Q: How can a nanobody hold a surface where exposed hydrophobic side chains lie near arginines and open backbone groups? The target is a trypsin-like peptidase domain-containing protein from Ilumatobacter.

Target sequence: MPFEVQRRACGLALALLVVGCAANDAADPASSMLDTQAAVAAAIDVRADGCGPLIGFGTGTVIDGGDIVTAAHVVAGSTAVEVIDRNGARAAAEVVLFDPALDFAVLRPASAVGTPLTIRPLEARQNEVGVLVRIRERDGAMEVEQIDVRVVREANISTTDIYIEREVVRDGFEIESSVDTGDSGAMVVLPGGGAGIVWARSNRVNGRAWAIDLPNGIIDGTALTAEIAPVDVGQCISR

Starting nanobody, numbered sequentially: QVQLVESGGGLVQPGRSLRLSCAASGYTIKDDPMAWYRQAPGKQRELVASIRPDGKTNYADSVKGRFTISRDNGKNTVYLQMNSLKPEDTAVYYCNVALEDYWGQGTQVTVSS

Here is the predicted structure of the unmutated complex.
């Protein structure tokens, strides 16, 4: 079996009507619209240097306050990080949160890039539809593409940290989407806002990938303060 | 389509050796950490060995000194050399591209008298 996956307890209603984990009454109707233009405006090309001759790359998303969320493995071991928005505005960035167990990182850009995306308070639910944004600077131009997403299921995902040193469990969800190289760290945007970031593709079923739920401190804004300082980003892991 | 194909499993007596291979197609593994896992009947899957692109390796305590993971990037292949096999090594062995959910179908190793 690929990653060991357990359904989250929201559907322990094994004895009765199993509705899956669909919470039918959770979202404010006004906040439940899918805003693909906001998703595009928040998307960030993340470039990490310092782990060999090639620049590593991934995708990030500007959140309220101006910080950028991405996958930790995109920036692990880097000595310099640059971020570029859809209009080609670019800035150096410092890593201010680095979690190799969750494969989650936060970047603080030296100057404003992108437009912050609302982060929704609700977890992703089975069968919700949304987008992720593929963004890359190529030959001096920004390439931006919206990729359709469907939430397949919520899951507790047994995997390892990014160094393959410890087994860990990540709370998250499986998506149906055509995720590709460089989409690591991309935000899954659902009705109401950002819901999680993509960290892995799957060959179990064509067109499947995994996202983590955003940490609670990111959702409520308590993990990121003006006083937070750059952190150690560990060793290089690839590239 | 990303495929990993494990081979080299079989039935062997305790104390003997096997070498597993994992050939990748549809994906170039040279820049990725790679891992071997195993799963015995009725047990949870466990990490056996891993190798990073820089060559750093890691092993489960139960196999240290007996198993060796290696890679041949020119052949897009990862190996697991298993020496001094014990009955408790009996399992299906899976190859994995770490950081992805890319897995092979597995190869059976049975260590029995």
């Amino acid at each position: 079996m690929p990653f060991e996956v357990q359904r989250r307890a929201c559907g322990l209603a094994l004895a009765l009507l199993v509705v899956g984990c669909a919470a039918n009454d959770a979202a404010d109707p006004a906040s439940s619209m899918l805003d693909t233009q906001a998703a595009v405006a928040a998307a960030i090309d993340v470039r990490a240097d310092g782990c060999g001759p090639l620049i590593g790359f991934g995708t990030g998303t500007v959140i309220d306050g101006g910080d950028i969320v991405t996958a930790a493995h995109v920036v692990a071991g880097s000595t310099a990080v640059e971020v570029i928005d859809r209009n080609g505005a670019r800035a150096a960035a410092e890593v201010v949160l680095f979690d190799p167990a969750l494969d989650f990182a936060v970047l603080r850009p030296a100057s404003a890039v992108g437009t912050p995306l609302t982060i929704r308070p609700l977890e992703a639910r089975q069968n919700e539809v949304g987008v992720l944004v593929r963004i890359r600077e190529r030959d001096g131009a920004m390439e931006v593409e919206q990729i359709d997403v469907r939430v397949v299921r919520e899951a507790n995902i047994s995997t390892t940290d990014i160094y393959i040193e410890r087994e860990v469990v990540r709370d998250g969800f499986e998506i149906e989407s055509s995720v590709d190289t460089g989409d690591s760290g991309a935000m899954v945007v659902l009705p109401g806002g950002g819901a999680g970031i993509v960290w892995a593709r799957s060959n179990r079923v064509n067109g499947r990938a995994w996202a983590i739920d955003l940490p609670n401190g990111i959702i409520d804004g308590t993990a990121l303060t003006a006083e937070i300082a750059p952190v150690d980003v560990g060793q290089c892991i690839s590239r | 389509q990303v495929q990993l194909v494990e081979s080299g499993g079989g039935l062997v007596q305790p104390g003997r050796s096997l070498r597993l291979s994992c050939a990748a197609s549809g994906y170039t593994i040279k820049d990725d950490p790679m891992a071997w896992y195993r799963q015995a009947p009725g047990k949870q899957r466990e990490l056996v060995a891993s190798i990073r692109p820089d060559g750093k390796t890691n092993y489960a305590d139960s196999v240290k000194g007996r198993f060796t993971i290696s890679r041949d990037n020119g052949k897009n292949t990862v190996y697991l050399q298993m020496n001094s096999l014990k009955p408790e090594d009996t399992a299906v062995y899976y190859c994995n591209v770490a950081l992805e959910d890319y897995w092979g179908q597995g190869t059976q190793v049975t260590v029995s008298s």

A: It has to cover nonpolar surface while giving buried polar groups partners. At the start, the binder's CDR3 meets the target's H73, I162 and the stretch from R201 to N203, while CDR2 lies against I164 and I237. Every structure and binding effect here comes from computation, not experiment.

Q: Would D31->Y/L99->F tighten or loosen the predicted grip on the target?

A: Loosen it greatly, leaving no reliable pose. In CDR1, the binder's D31 rests against the target's R239; in CDR3, L99 contacts H73 and I162. Two aromatic rings may crowd these sites, but their effects cannot be separated.

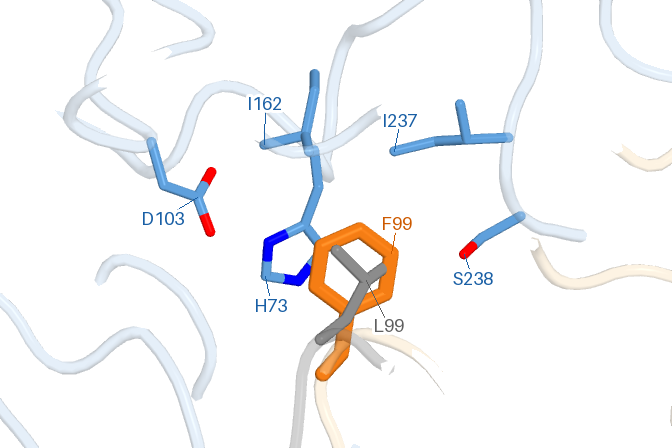
L99->F near the target's H73, I162 and I237, with the old side chain gray, the new one orange and target residues blue. Here and below, any dashes link polar atoms that lie close in one sampled model; the discussion ignores those that don't recur across predictions.

Q: Is D101->W expected to increase the binder's affinity?

A: No; a large decrease is expected, with no trustworthy pose. D101 in CDR3 hydrogen-bonds to the target's S202, W210 and F3 backbone, while its own backbone pairs with R201 and N203. A bulky indole presumably cannot reproduce the small carboxylate's network.

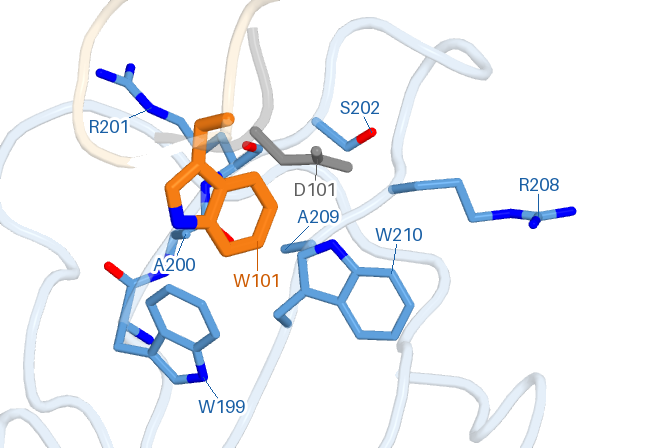
D101->W overlaid on the earlier pose, near the target's R201, S202 and W210.

Q: What happens to binding when the binder carries Y27->M/L99->V?

A: It probably deteriorates sharply, and the docking becomes uncertain. Y27 in CDR1 only grazes the target's R201, though it could support its own loop. Valine may be too short to replace L99 against H73 and I162. Either substitution could be responsible.

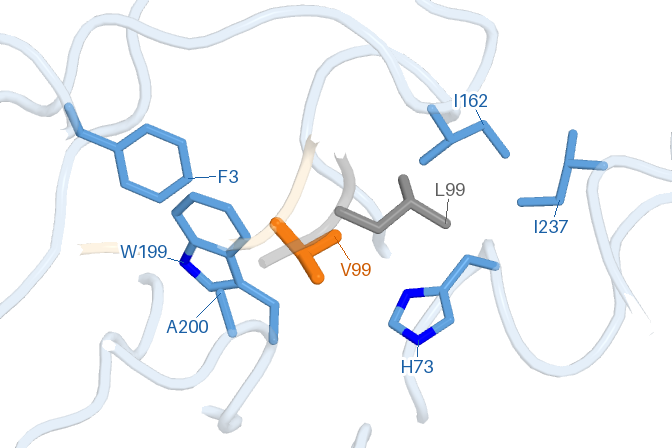
L99->V overlaid on the earlier pose, near the target's H73 and I162.

Q: Would D31->S/Y102->F tighten or loosen the modelled grip?

A: Tighten it greatly, so this variant becomes the reference. S31 gives up aspartate's contact with the target's R239 and brushes I237 and S238. In CDR3, F102 loses tyrosine's hydrogen bond to R201 but still lies along R201, S202 and N203, suggesting that the ring matters more than the hydroxyl. The binder's D101 gains a salt bridge to R204, while E100 loses packing against R201. Neither substitution can take sole credit.

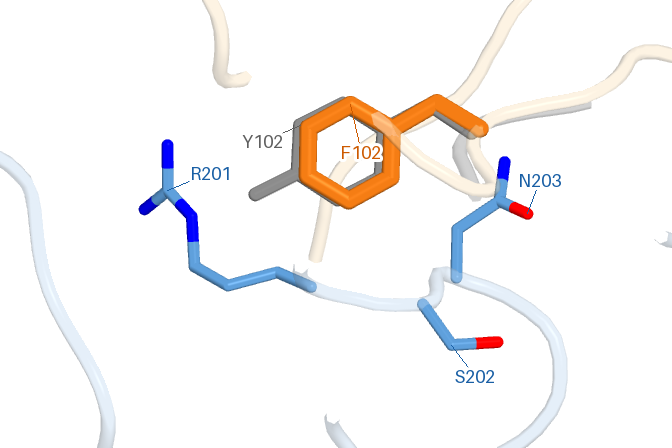
Y102->F beside the target's R201, S202 and N203.

Q: Is R52->F/D101->Q expected to increase affinity?

A: Yes, an increase is expected, and both enter the reference. In CDR2, R52's hydrogen bonds to the target's Q235 and C236 backbone give way to F52 packing against Y163, I164 and I237, a plausible home for a nonpolar ring. Q101 keeps the backbone pairing with R201 and contacts with W210, and reaches T159 and W199, but loses the R204 salt bridge and aspartate's other hydrogen bonds. The net result could conceal a cost.

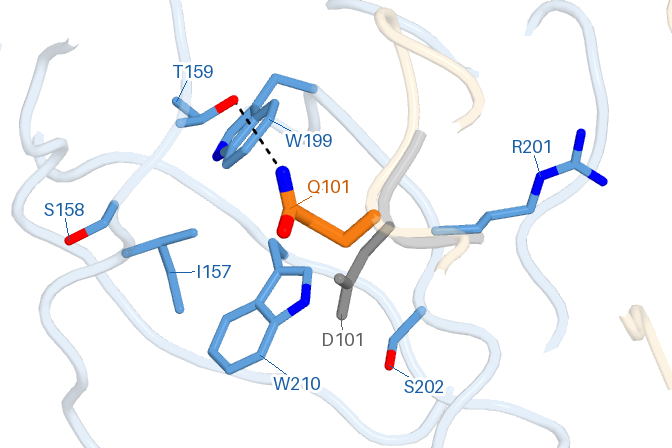
D101->Q among the target's T159, W199, R201 and W210.

Q: What happens to binding with L99->K/E100->F?

A: It probably deteriorates severely, with no dependable pose. L99 now contacts the target's H73, I162 and I237, where lysine would introduce a charge. Phenylalanine cannot keep the salt bridge from E100 in CDR3 to R201. Either could be costly.

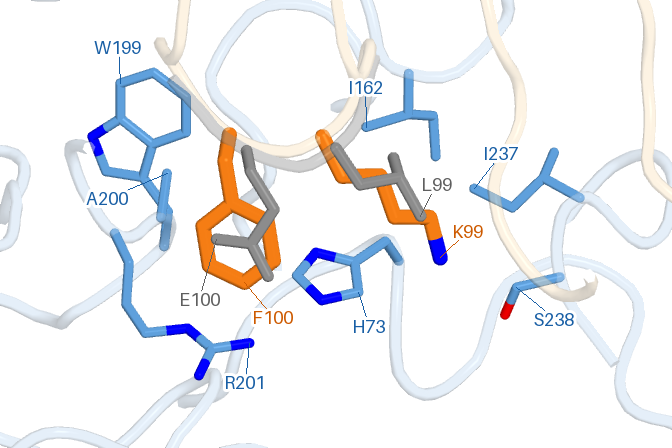
L99->K/E100->F overlaid on the earlier pose, near the target's H73, I162 and R201.

Q: Would L99->N alone tighten or loosen the predicted grip?

A: Loosen it greatly; no convincing pose emerges. Asparagine is close to leucine in size but polar, which suggests that the patch formed by the target's H73, I162 and I237 needs hydrophobic contact.

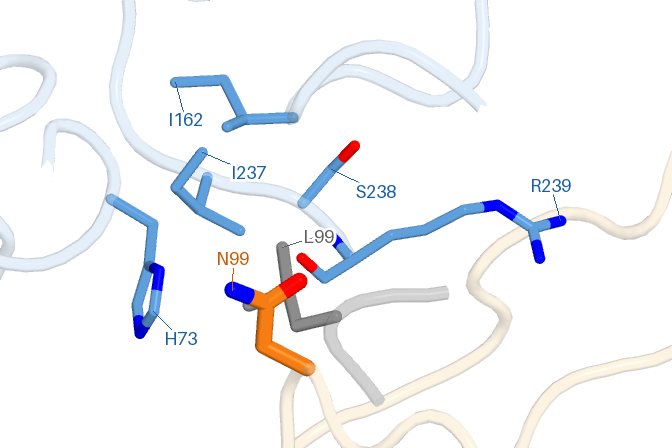
L99->N near the target's H73, I162 and I237.

Q: Is E100->Q expected to increase affinity?

A: No; essentially no change is expected, and the reference keeps E100. Glutamine loses the salt bridge and packing with the target's R201 but retains the hydrogen bond to its backbone. The charge therefore seems dispensable, at least while that bond survives.

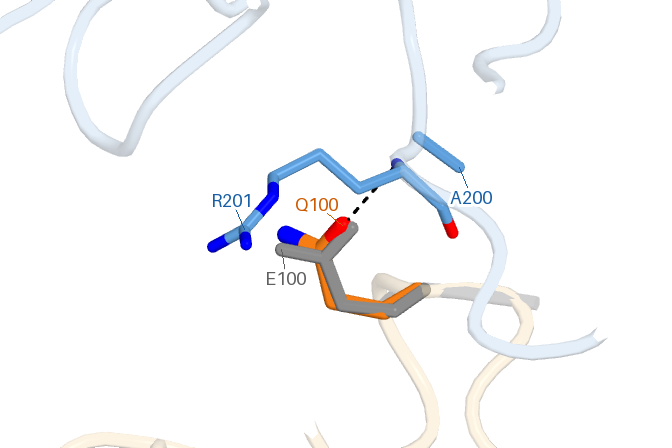
E100->Q beside the target's A200 and R201.

Q: What happens to binding with the reversion Q101->D?

A: It probably improves, and the reference takes D101 back. Aspartate gives up the target's T159 and W199 but recovers hydrogen bonds to S202, W210 and the F3 and N203 backbones, plus the R204 salt bridge. The binder's framework residues Q39 and R45 also gain contact with M1. This variant differs from the D31->S/Y102->F design only by R52->F, so the earlier predicted gain appears to belong to F52, achieved despite Q101.

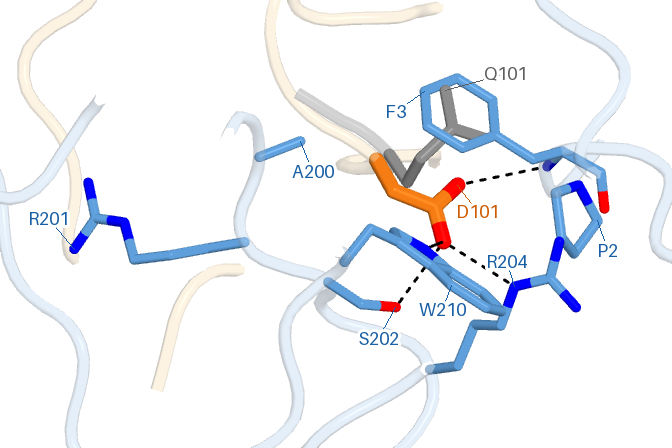
Q101->D among the target's F3, S202, R204 and W210.

Q: Would D101->V/F102->H tighten or loosen the modelled grip?

A: Loosen it drastically, and the pose is unresolved. Valine's side chain cannot hydrogen-bond to the target's S202 or W210, or pair with R204. Histidine puts a smaller, more polar ring along R201 to N203. Losing aspartate's network is a plausible cause, but histidine may contribute.

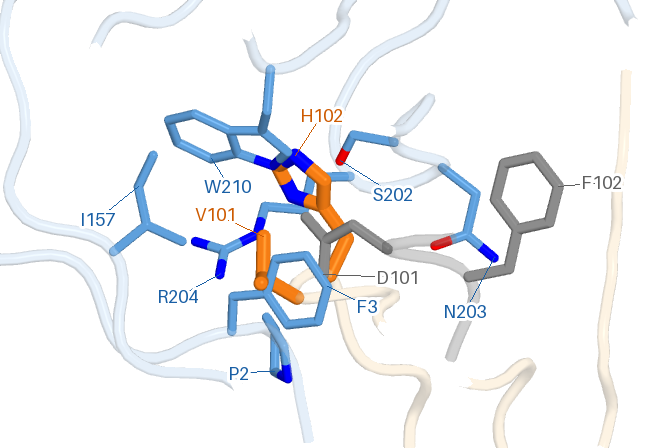
D101->V/F102->H overlaid on the earlier pose, near the target's S202, N203, R204 and W210.

Q: Is S31->Y/F102->Y expected to increase affinity?

A: No; a decrease is expected, so the reference stands. Y31 keeps serine's backbone hydrogen bond to the target's R239 and adds packing there, while Y102 regains its hydrogen bond to R201. However, the binder's Q39 and R45 lose contact with M1, and R45 loses its bond to the P2 backbone and approaches the like-charged R204. These shifts may outweigh the local gains, though the contacts do not reveal which substitution causes them.

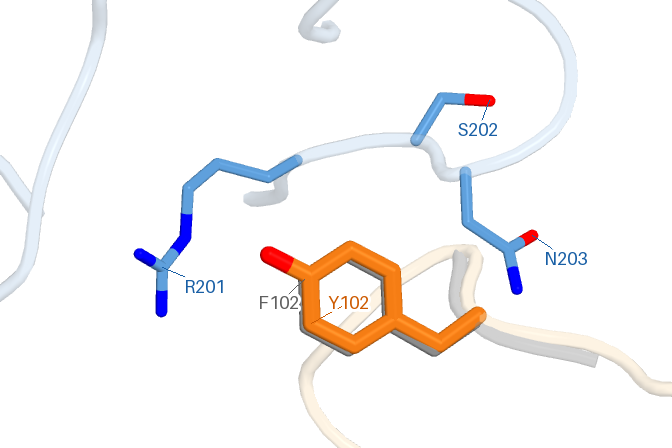
F102->Y beside the target's R201, S202 and N203.

Q: What happens to binding with S31->R/E100->A?

A: It probably deteriorates greatly, with no credible pose. Arginine brings positive charge near the target's R239, whose backbone pairs with that of S31. Alanine removes the side chain that engages R201, a more drastic change than glutamine. Repulsion, lost contact or both could explain it.

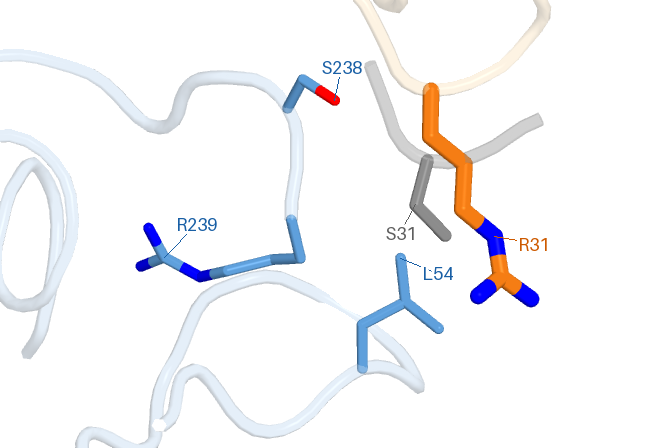
S31->R near the target's S238 and R239.

Q: Would F52->Y/D101->P tighten or loosen the predicted grip?

A: Loosen it greatly, leaving the placement uncertain. Tyrosine adds a hydroxyl where F52 meets the target's Y163, I164 and I237. Proline removes both the carboxylate and the backbone NH, so it could disrupt side-chain bonds and backbone pairing around R201 to N203. The two effects remain entangled.

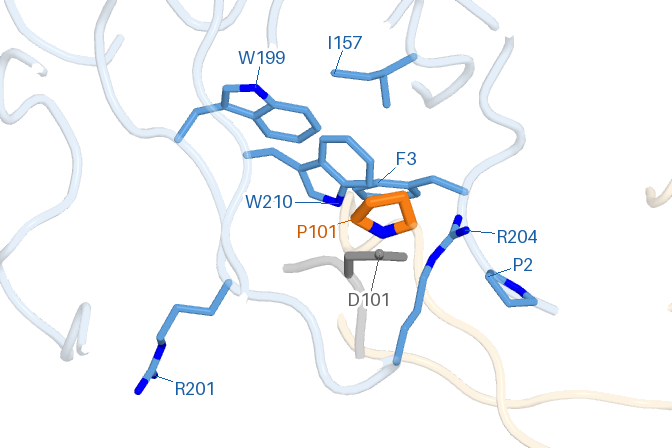
D101->P overlaid on the earlier pose, near the target's F3, R201, R204 and W210.

Q: Is F52->Y/L99->F expected to increase affinity?

A: No; a large decrease is expected, without a reliable pose. F52 and L99 both touch the target's I237, so enlarging them may crowd that region. Neither substitution appears alone, leaving the cause open.

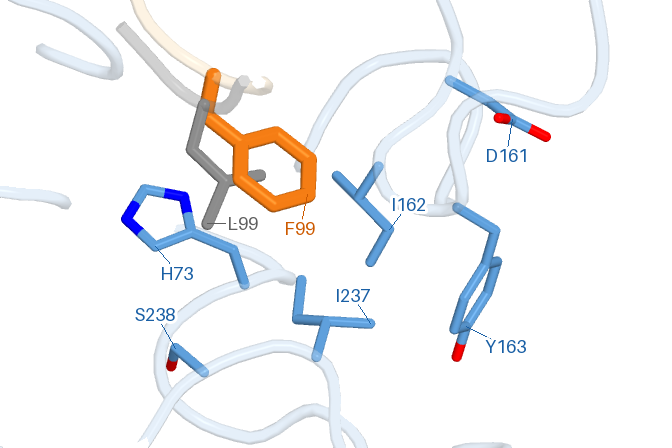
L99->F overlaid on the earlier pose, near the target's H73, I162 and I237.

Q: Which design comes out best overall?

A: The one carrying D31->S/R52->F/Y102->F. It has a confidently modelled interface and is predicted to bind far better than the start.

Final sequence: QVQLVESGGGLVQPGRSLRLSCAASGYTIKSDPMAWYRQAPGKQRELVASIFPDGKTNYADSVKGRFTISRDNGKNTVYLQMNSLKPEDTAVYYCNVALEDFWGQGTQVTVSS

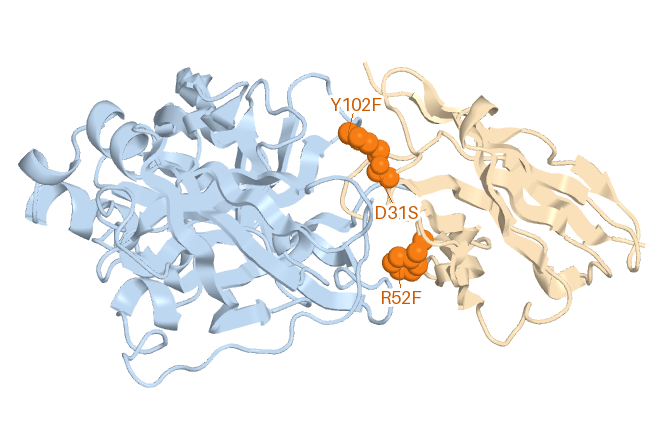
The final complex, with the target pale blue, the binder pale orange and side chains that differ from the start as orange spheres.

Q: What does this target want from a binder?

A: The predictions favor hydrophobic cover beside a precise polar anchor. The binder's F52 suits the target's Y163, I164 and I237, and L99 suits H73, I162 and I237. D101 supplies the anchor, its short acidic side chain engaging S202, R204, W210 and the F3 backbone. Position 100 accepts glutamate or glutamine, both bonding to the R201 backbone. S31 and F102 are favored as a pair, while the framework's R45 and W103 hold the target's N-terminus.

The predictions argue against asparagine at 99 and tryptophan at 101, and less strongly against glutamine at 101. Every other replacement at those two positions also fares badly, though only in combinations. They also caution against assuming that an extra hydrogen bond or a larger ring will improve the fit.